# Mutating a minibinder against a Thoeris ThsB TIR-like protein

The target is a Thoeris protein ThsB TIR-like domain-containing protein from Methanobacteriaceae.

Target sequence: MLDLFPEENKTWKLFVSYPVDSQDYNTFMERLSTATEAFKWVDITDTGDNFSEKIADCDALIVLSGLWDSNKDKISEHINYAQTFDKAIIIIRPYGAEEIPLDLQEVATKVVGWNTACIVDAILIAINGEDYEFLM

Starting binder: SEELTEEEKLRRRGEYMIFRFLSKYDDFRYENYGIDDDELIEEIYEAMMESLDKKVKEGITLEDLIEITREFAEEHPELKEVYEDFVEKEYLN

The predicted pose of the binder on its target:
């Protein structure tokens, strides 16, 4: 029995591509920290040799598309593993941008703007479906 | 897995309503104005979360959850259309 519902406070595992400690990464972490009861999560991002196992274990891969131009090889590698493991790929547009690179558009489960409510909504839809608020 | 109190469940429901409501508002703006305004959405989000926090401290009810969205819809005319179409239709029918 899968239990995705309100009697348990499920903690979602997120893998955030890359690199960590960027301004975008820190902003993402700060934004998600505001949704304390509705969205519990843990960052399982790993830049070491075990990153593929972490992606296999994640509930969603998060791509900060503002980091793409300087990190294409590594982000593509993360995306390839997420696709192999059938993981949702949530892509966040750069602050103030309406478009993302075509390569990222082609692999996205969902593309979302840089705001907390839309980011969390996109993640929850990807994991639980569009009716998550009635199931949870 | 943790057990949640009834108050925590209601707060969680309120947070979900806020996430979905603002996501629908963002869709409305894009469809009608052709632009996203992440700064505006974030400002409204922070205000709605603060209102939710106050209601939790005062003793939250289901009526309080609905009132949060109504209060903001009354202050922001474009949110009123989203409120009437989304919240009244999806949560009160």
């Amino acid at each position: 029995m899968l239990d995705l519902f309100p009697e348990e406070n499920k903690t979602w595992k997120l893998f955030v591509s890359y690199p960590v400690d960027s301004q975008d990464y820190n902003t993402f972490m700060e934004r998600l920290s505001t949704a304390t009861e509705a969205f519990k999560w843990v960052d399982i991002t790993d830049t070491g040799d075990n990153f593929s196992e972490k992606i296999a274990d994640c509930d969603a891969l998060i791509v900060l598309s503002g980091l793409w131009d300087s990190n294409k090889d590594k982000i593509s590698e993360h995306i390839n593993y997420a696709q192999t493991f059938d993981k949702a790929i949530i892509i966040i547009r750069p602050y103030g941008a309406e478009e993302i690179p075509l390569d990222l558009q082609e692999v996205a489960t969902k593309v979302v703007g840089w705001n907390t409510a839309c980011i969390v909504d996109a993640i929850l839809i990807a994991i639980n479906g569009e009716d998550y608020e009635f199931l949870m | 897995s943790e057990e949640l109190t009834e108050e925590e469940k209601l707060r969680r429901r309120g947070e979900y309503m806020i996430f979905r409501f603002l996501s629908k508002y963002d869709d409305f703006r894009y469809e009608n104005y052709g632009i996203d305004d992440d700064e505006l959405i974030e400002e409204i989000y922070e205000a709605m979360m603060e209102s939710l926090d106050k209601k939790v401290k005062e003793g939250i009810t289901l009526e309080d959850l609905i009132e949060i969205t109504r209060e903001f819809a009354e202050e922001h005319p474009e949110l009123k259309e989203v409120y009437e179409d989304f919240v009244e239709k999806e949560y009160l029918n």

All structures and effects on binding described here are computed predictions, with no experimental measurement behind them.

## 1. S1->Y and F19->L

Predicted affinity falls, so the starting binder remains the parent, the design on which the next mutant is built. In binder helix 1, F19 lies against target A35, A38, A117 and V120. The smaller leucine keeps only A117 and V120, probably filling this nonpolar patch less well. Y1 gains contact with target P6 and N9, but the pair is still a net loss.

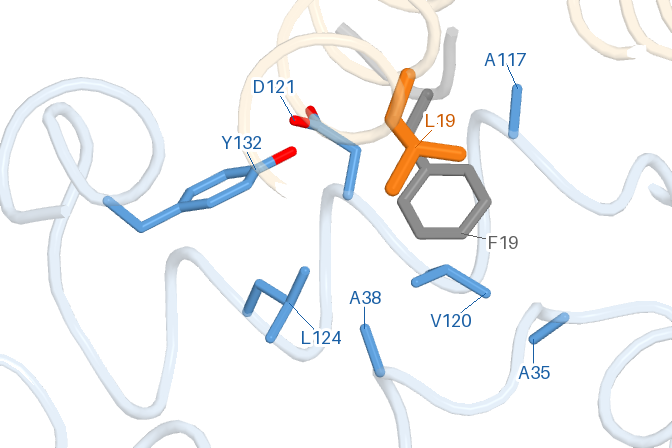
F19->L near target A35, A38, A117 and V120, with the old side chain gray, the new one orange and target residues blue. Here and below, any dashes link polar atoms that lie close in one sampled model; the text counts only contacts that most of the models share.

## 2. R13->K and D36->V

This mutant is expected to be a stronger binder and becomes the parent. Loop residue 36 trades a salt bridge with target R93 for packing against target G96, A97 and E98, while binder D26 takes over the bridge. K13 hydrogen-bonds to the backbone of target E133 and touches M136, where arginine made little contact. Either mutation could supply the gain.

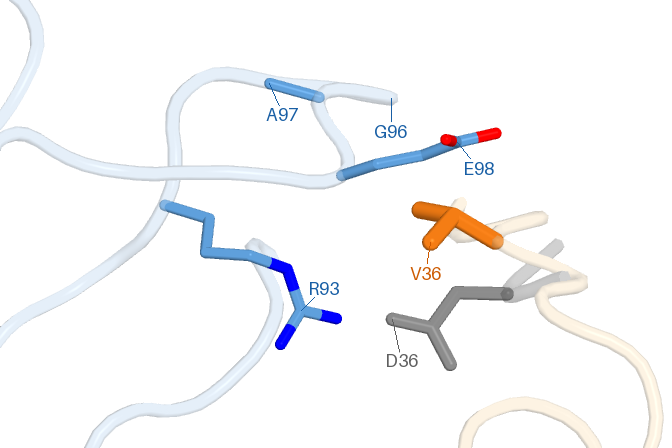
D36->V beside target R93, G96, A97 and E98.

## 3. E15->K and D38->F

The predicted effect is strongly negative, and the parent stays. Binder E15 had hydrogen-bonded to target T36 and the backbone of E37 and A38. D38, in helix 2, had bonded to target N115 and the backbone of G96 and W114. Neither replacement can accept these bonds, and the binder adopts another pose, with K15 lacking a steady partner and F38 grazing target C118.

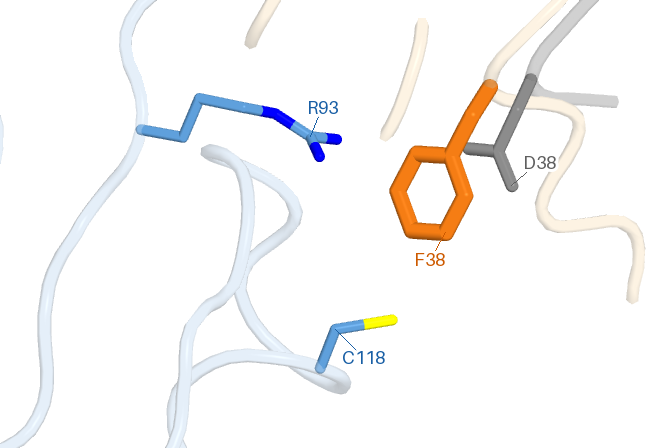
D38->F near target R93 and C118, with the old binder laid onto the new pose.

## 4. R12->W and R20->Y

The mutant scores below the parent and is dropped. W12 keeps contact with target E37 and A38 and exchanges E8 for F5 and P6. Y20 rests against target E133 and F134 but cannot form arginine's salt bridges to D121 and E133. Losing a positive charge beside these acids is a plausible cost.

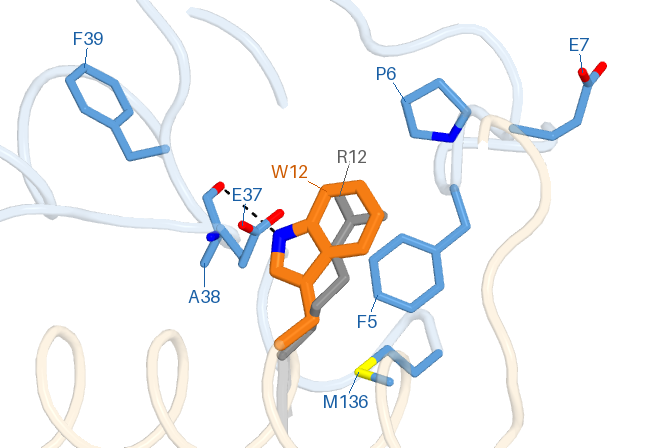
R12->W among target F5, P6, E37 and A38.

## 5. R20->L and D26->N

Weaker binding is predicted, so neither mutation is kept. L20 touches target Y132 and E133, but the salt bridges and the bond to the E130 backbone disappear. N26 stays against target C118 while losing the bridge to R93. Both mutations remove charge pairs, and their costs cannot be separated.

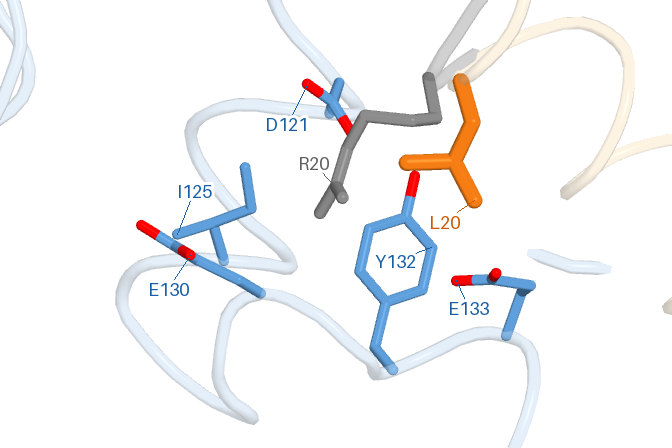
R20->L near target D121, E130, Y132 and E133.

## 6. L4->M and E42->D

Predicted affinity holds level, and the parent is retained. In helix 2, the shorter D42 preserves the salt bridge to target R31 and the bond to the T116 backbone, though it loses the one to the T116 side chain. Either acid appears to serve here. M4 adds contact with target M136 without evident benefit.

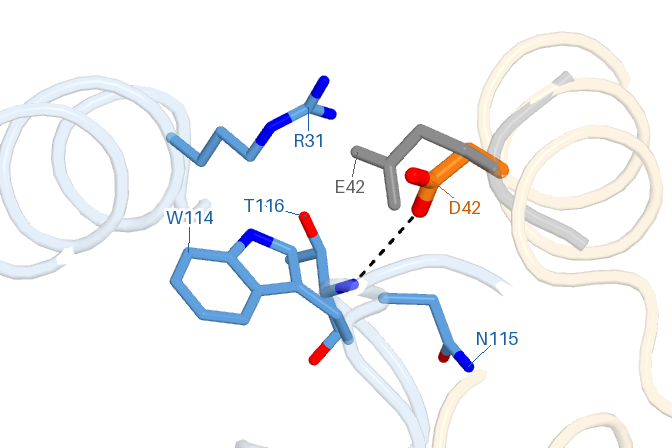
E42->D beside target R31, N115 and T116.

## 7. Y16->L and V36->D

The score is about even with the parent's, and the mutant is set aside. L16 keeps target A38, Y132 and E133, gives up F5 and L124, and gains M136. The restored D36 reclaims target R93, while binder D26 and D27 lose their bridges to target R93 and K110. Both mutations may be neutral, or they may cancel.

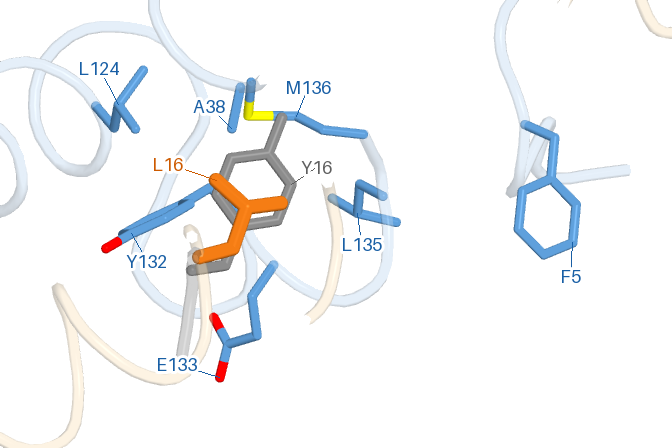
Y16->L among target A38, L124, Y132, E133 and M136.

## 8. D27->H and G34->R

The predicted effect is neutral, leaving the parent in place. H27 loses the salt bridge to target K110, and loop residue 34 only brushes target E98, whether glycine or arginine. The K110 bridge therefore seems dispensable.

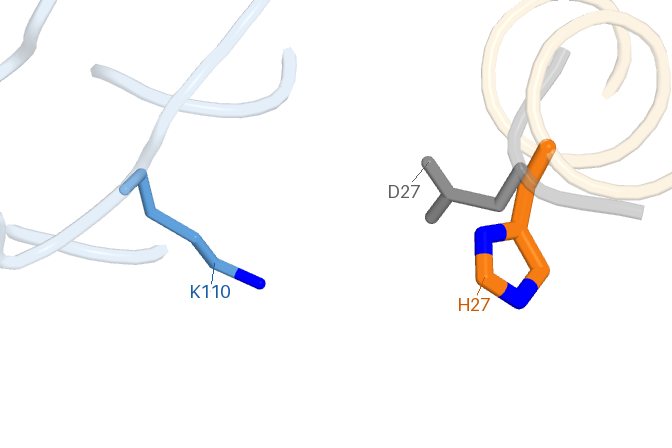
D27->H near target K110.

## 9. E15->H and Y16->V

This mutant is expected to bind about as well as the parent and is not adopted. H15 lies against target A35 and A38 without glutamate's hydrogen bonds, while V16 contacts target Y132, E133 and M136. Apparently neither those bonds nor an aromatic ring at binder position 16 is essential.

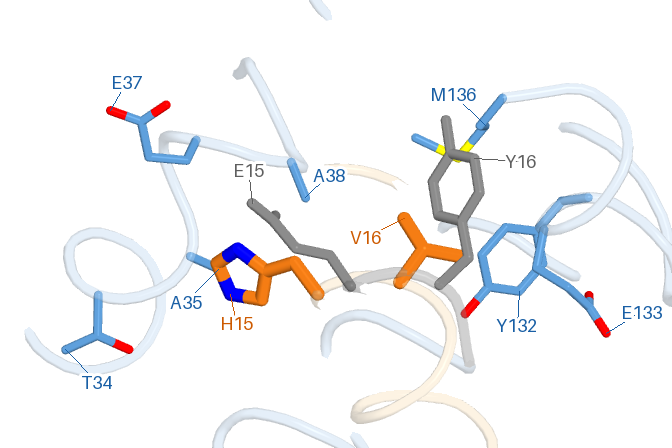
E15->H and Y16->V near target A35, A38, Y132, E133 and M136.

## 10. V36->A and E42->R

The mutant is inferior by the score and is discarded. A36 hardly reaches the target loop that valine covered at G96, A97 and E98. R42 replaces a salt bridge with a positive charge close to target R31, and the bonds to T116 are lost. Repulsion is a likely cause, though reduced packing may contribute.

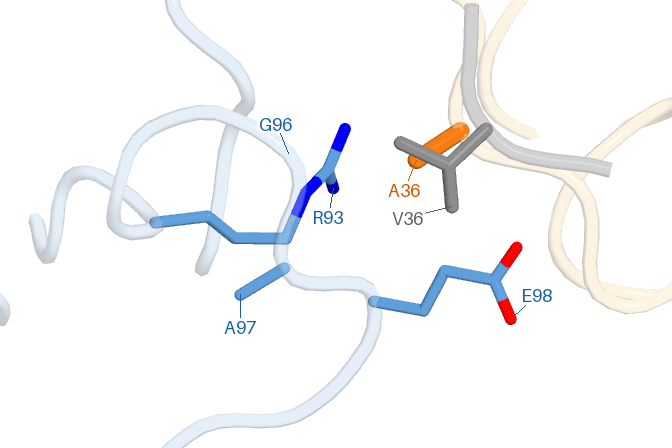
V36->A beside target R93, G96, A97 and E98.

## 11. K13->L and E15->L

Predicted affinity is essentially unchanged, so the parent stands. Both leucines give up hydrogen bonds but stay in contact, L13 with target E133 and L15 with target E37 and A38. Binder R11 gains a salt bridge to target E37, which may compensate.

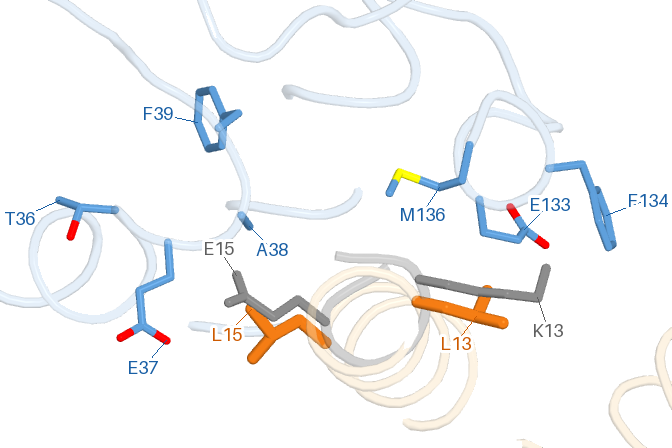
K13->L and E15->L near target E37, A38, E133 and M136.

## 12. E15->L and E90->Y

The mutant scores alongside the parent and is not carried forward. L15 again meets target E37 and A38, and binder R11 again pairs with E37. In helix 4, Y90 touches target F134 just as glutamate did. The tolerance at position 15 suggests that losing its hydrogen bonds does not alone explain mutant 3.

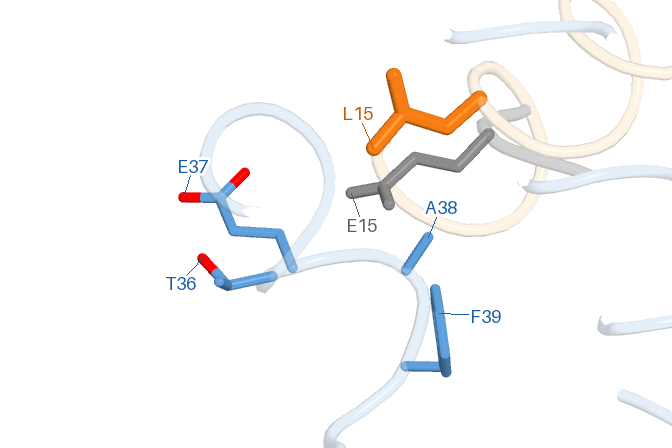
E15->L beside target T36, E37 and A38.

## 13. R11->I and I18->K

Predicted affinity falls sharply, and the parent is kept. The mutant cannot be placed reliably on the target, so its contacts are unknown. In the parent, R11 touches target E37 and I18 only skims target A117, which does not explain so large a loss. A charge at position 18 might disturb the binder's own packing, but that is conjecture.

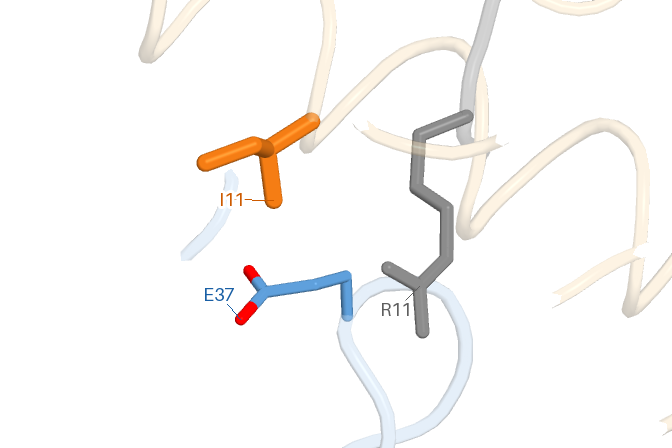
R11->I near target E37, with the mutant laid onto the parent's pose.

## 14. D38->F and Y45->K

A weaker binder is predicted, and both mutations are rejected. F38 lies against target R31, W114 and N115 and bonds to N115 through its own backbone, but aspartate's bonds to the target G96 and W114 backbone are gone. Bulk seems a poor substitute for them. K45 also loses tyrosine's contact with target T116 and may share the cost.

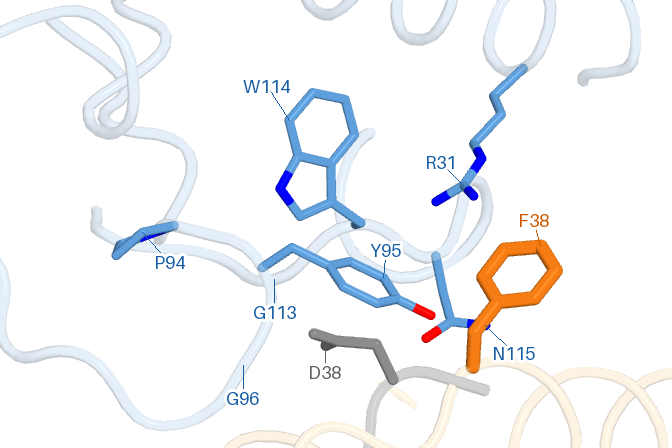
D38->F among target R31, Y95, G96, W114 and N115.

## 15. F19->Y and D38->A

The predicted effect is negative, so the parent is unchanged. Binder A38 keeps contact with target Y95 and bonds to N115 through its backbone, but has no carboxylate for the other hydrogen bonds. Y19 retains target A117 and V120 and loses L124; its hydroxyl may suit this nonpolar site poorly. Neither effect is isolated.

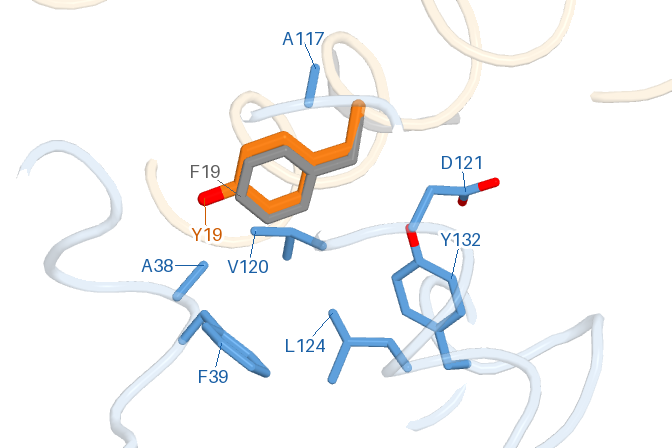
F19->Y near target A117, V120 and L124.

## 16. Y16->L and E78->K

Predicted affinity rises, and this mutant becomes the parent. L16 again exchanges target F5 and L124 for M136, keeping A38, Y132 and E133. Position 78, in helix 4, has no steady target contact before or after. Mutant 7 also carried L16, without a gain, so retaining V36 may matter, or lysine may offer long-range attraction to this acidic target. The contacts do not settle the question.

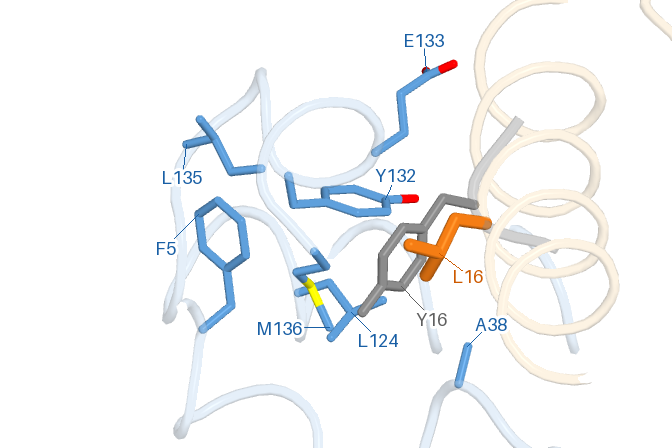
Y16->L among target F5, A38, L124, Y132, E133 and M136.

## The final design

Mutant 16 is the best overall. It carries R13->K, Y16->L, D36->V and E78->K, scores far above the starting binder, and has a confidently predicted interface.

Final binder: SEELTEEEKLRRKGELMIFRFLSKYDDFRYENYGIVDDELIEEIYEAMMESLDKKVKEGITLEDLIEITREFAEEHPKLKEVYEDFVEKEYLN

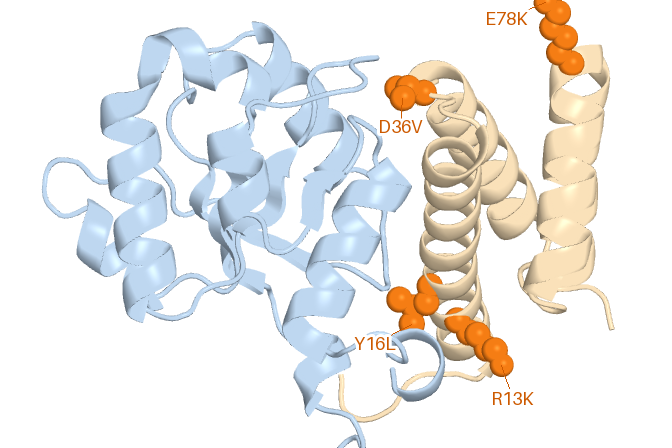
The final complex, with the target pale blue, the binder pale orange and side chains that differ from the start as orange spheres.

## What the target wants from a binder

The predictions favor an interface carried by binder helices 1 and 2 and the loop between them. Because every mutant pairs its mutations, preferences at single positions are inferences.

In helix 1, they favor phenylalanine at 19 against the nonpolar surface around target V120, and arginine at 20 to pair with target D121. Leucine suffices at 16, beside target Y132 and M136. Binder L22, S23 and D26 add contacts with target A117, C118 and D121. Positions 13, 15 and 27 appear more permissive.

In the loop, valine at 36 suits the target stretch from G96 to E98. Helix 2 appears to need aspartate at 38, bonding to target G96, W114 and N115, and an acid at 42, facing target R31. Binder Y45 rests against target T116.

The predictions argue against removing the carboxylate at 38, neutralizing 20, placing a positive charge at 42, or exchanging F19 for leucine or tyrosine. The largest predicted losses come from E15->K with D38->F, and from R11->I with I18->K.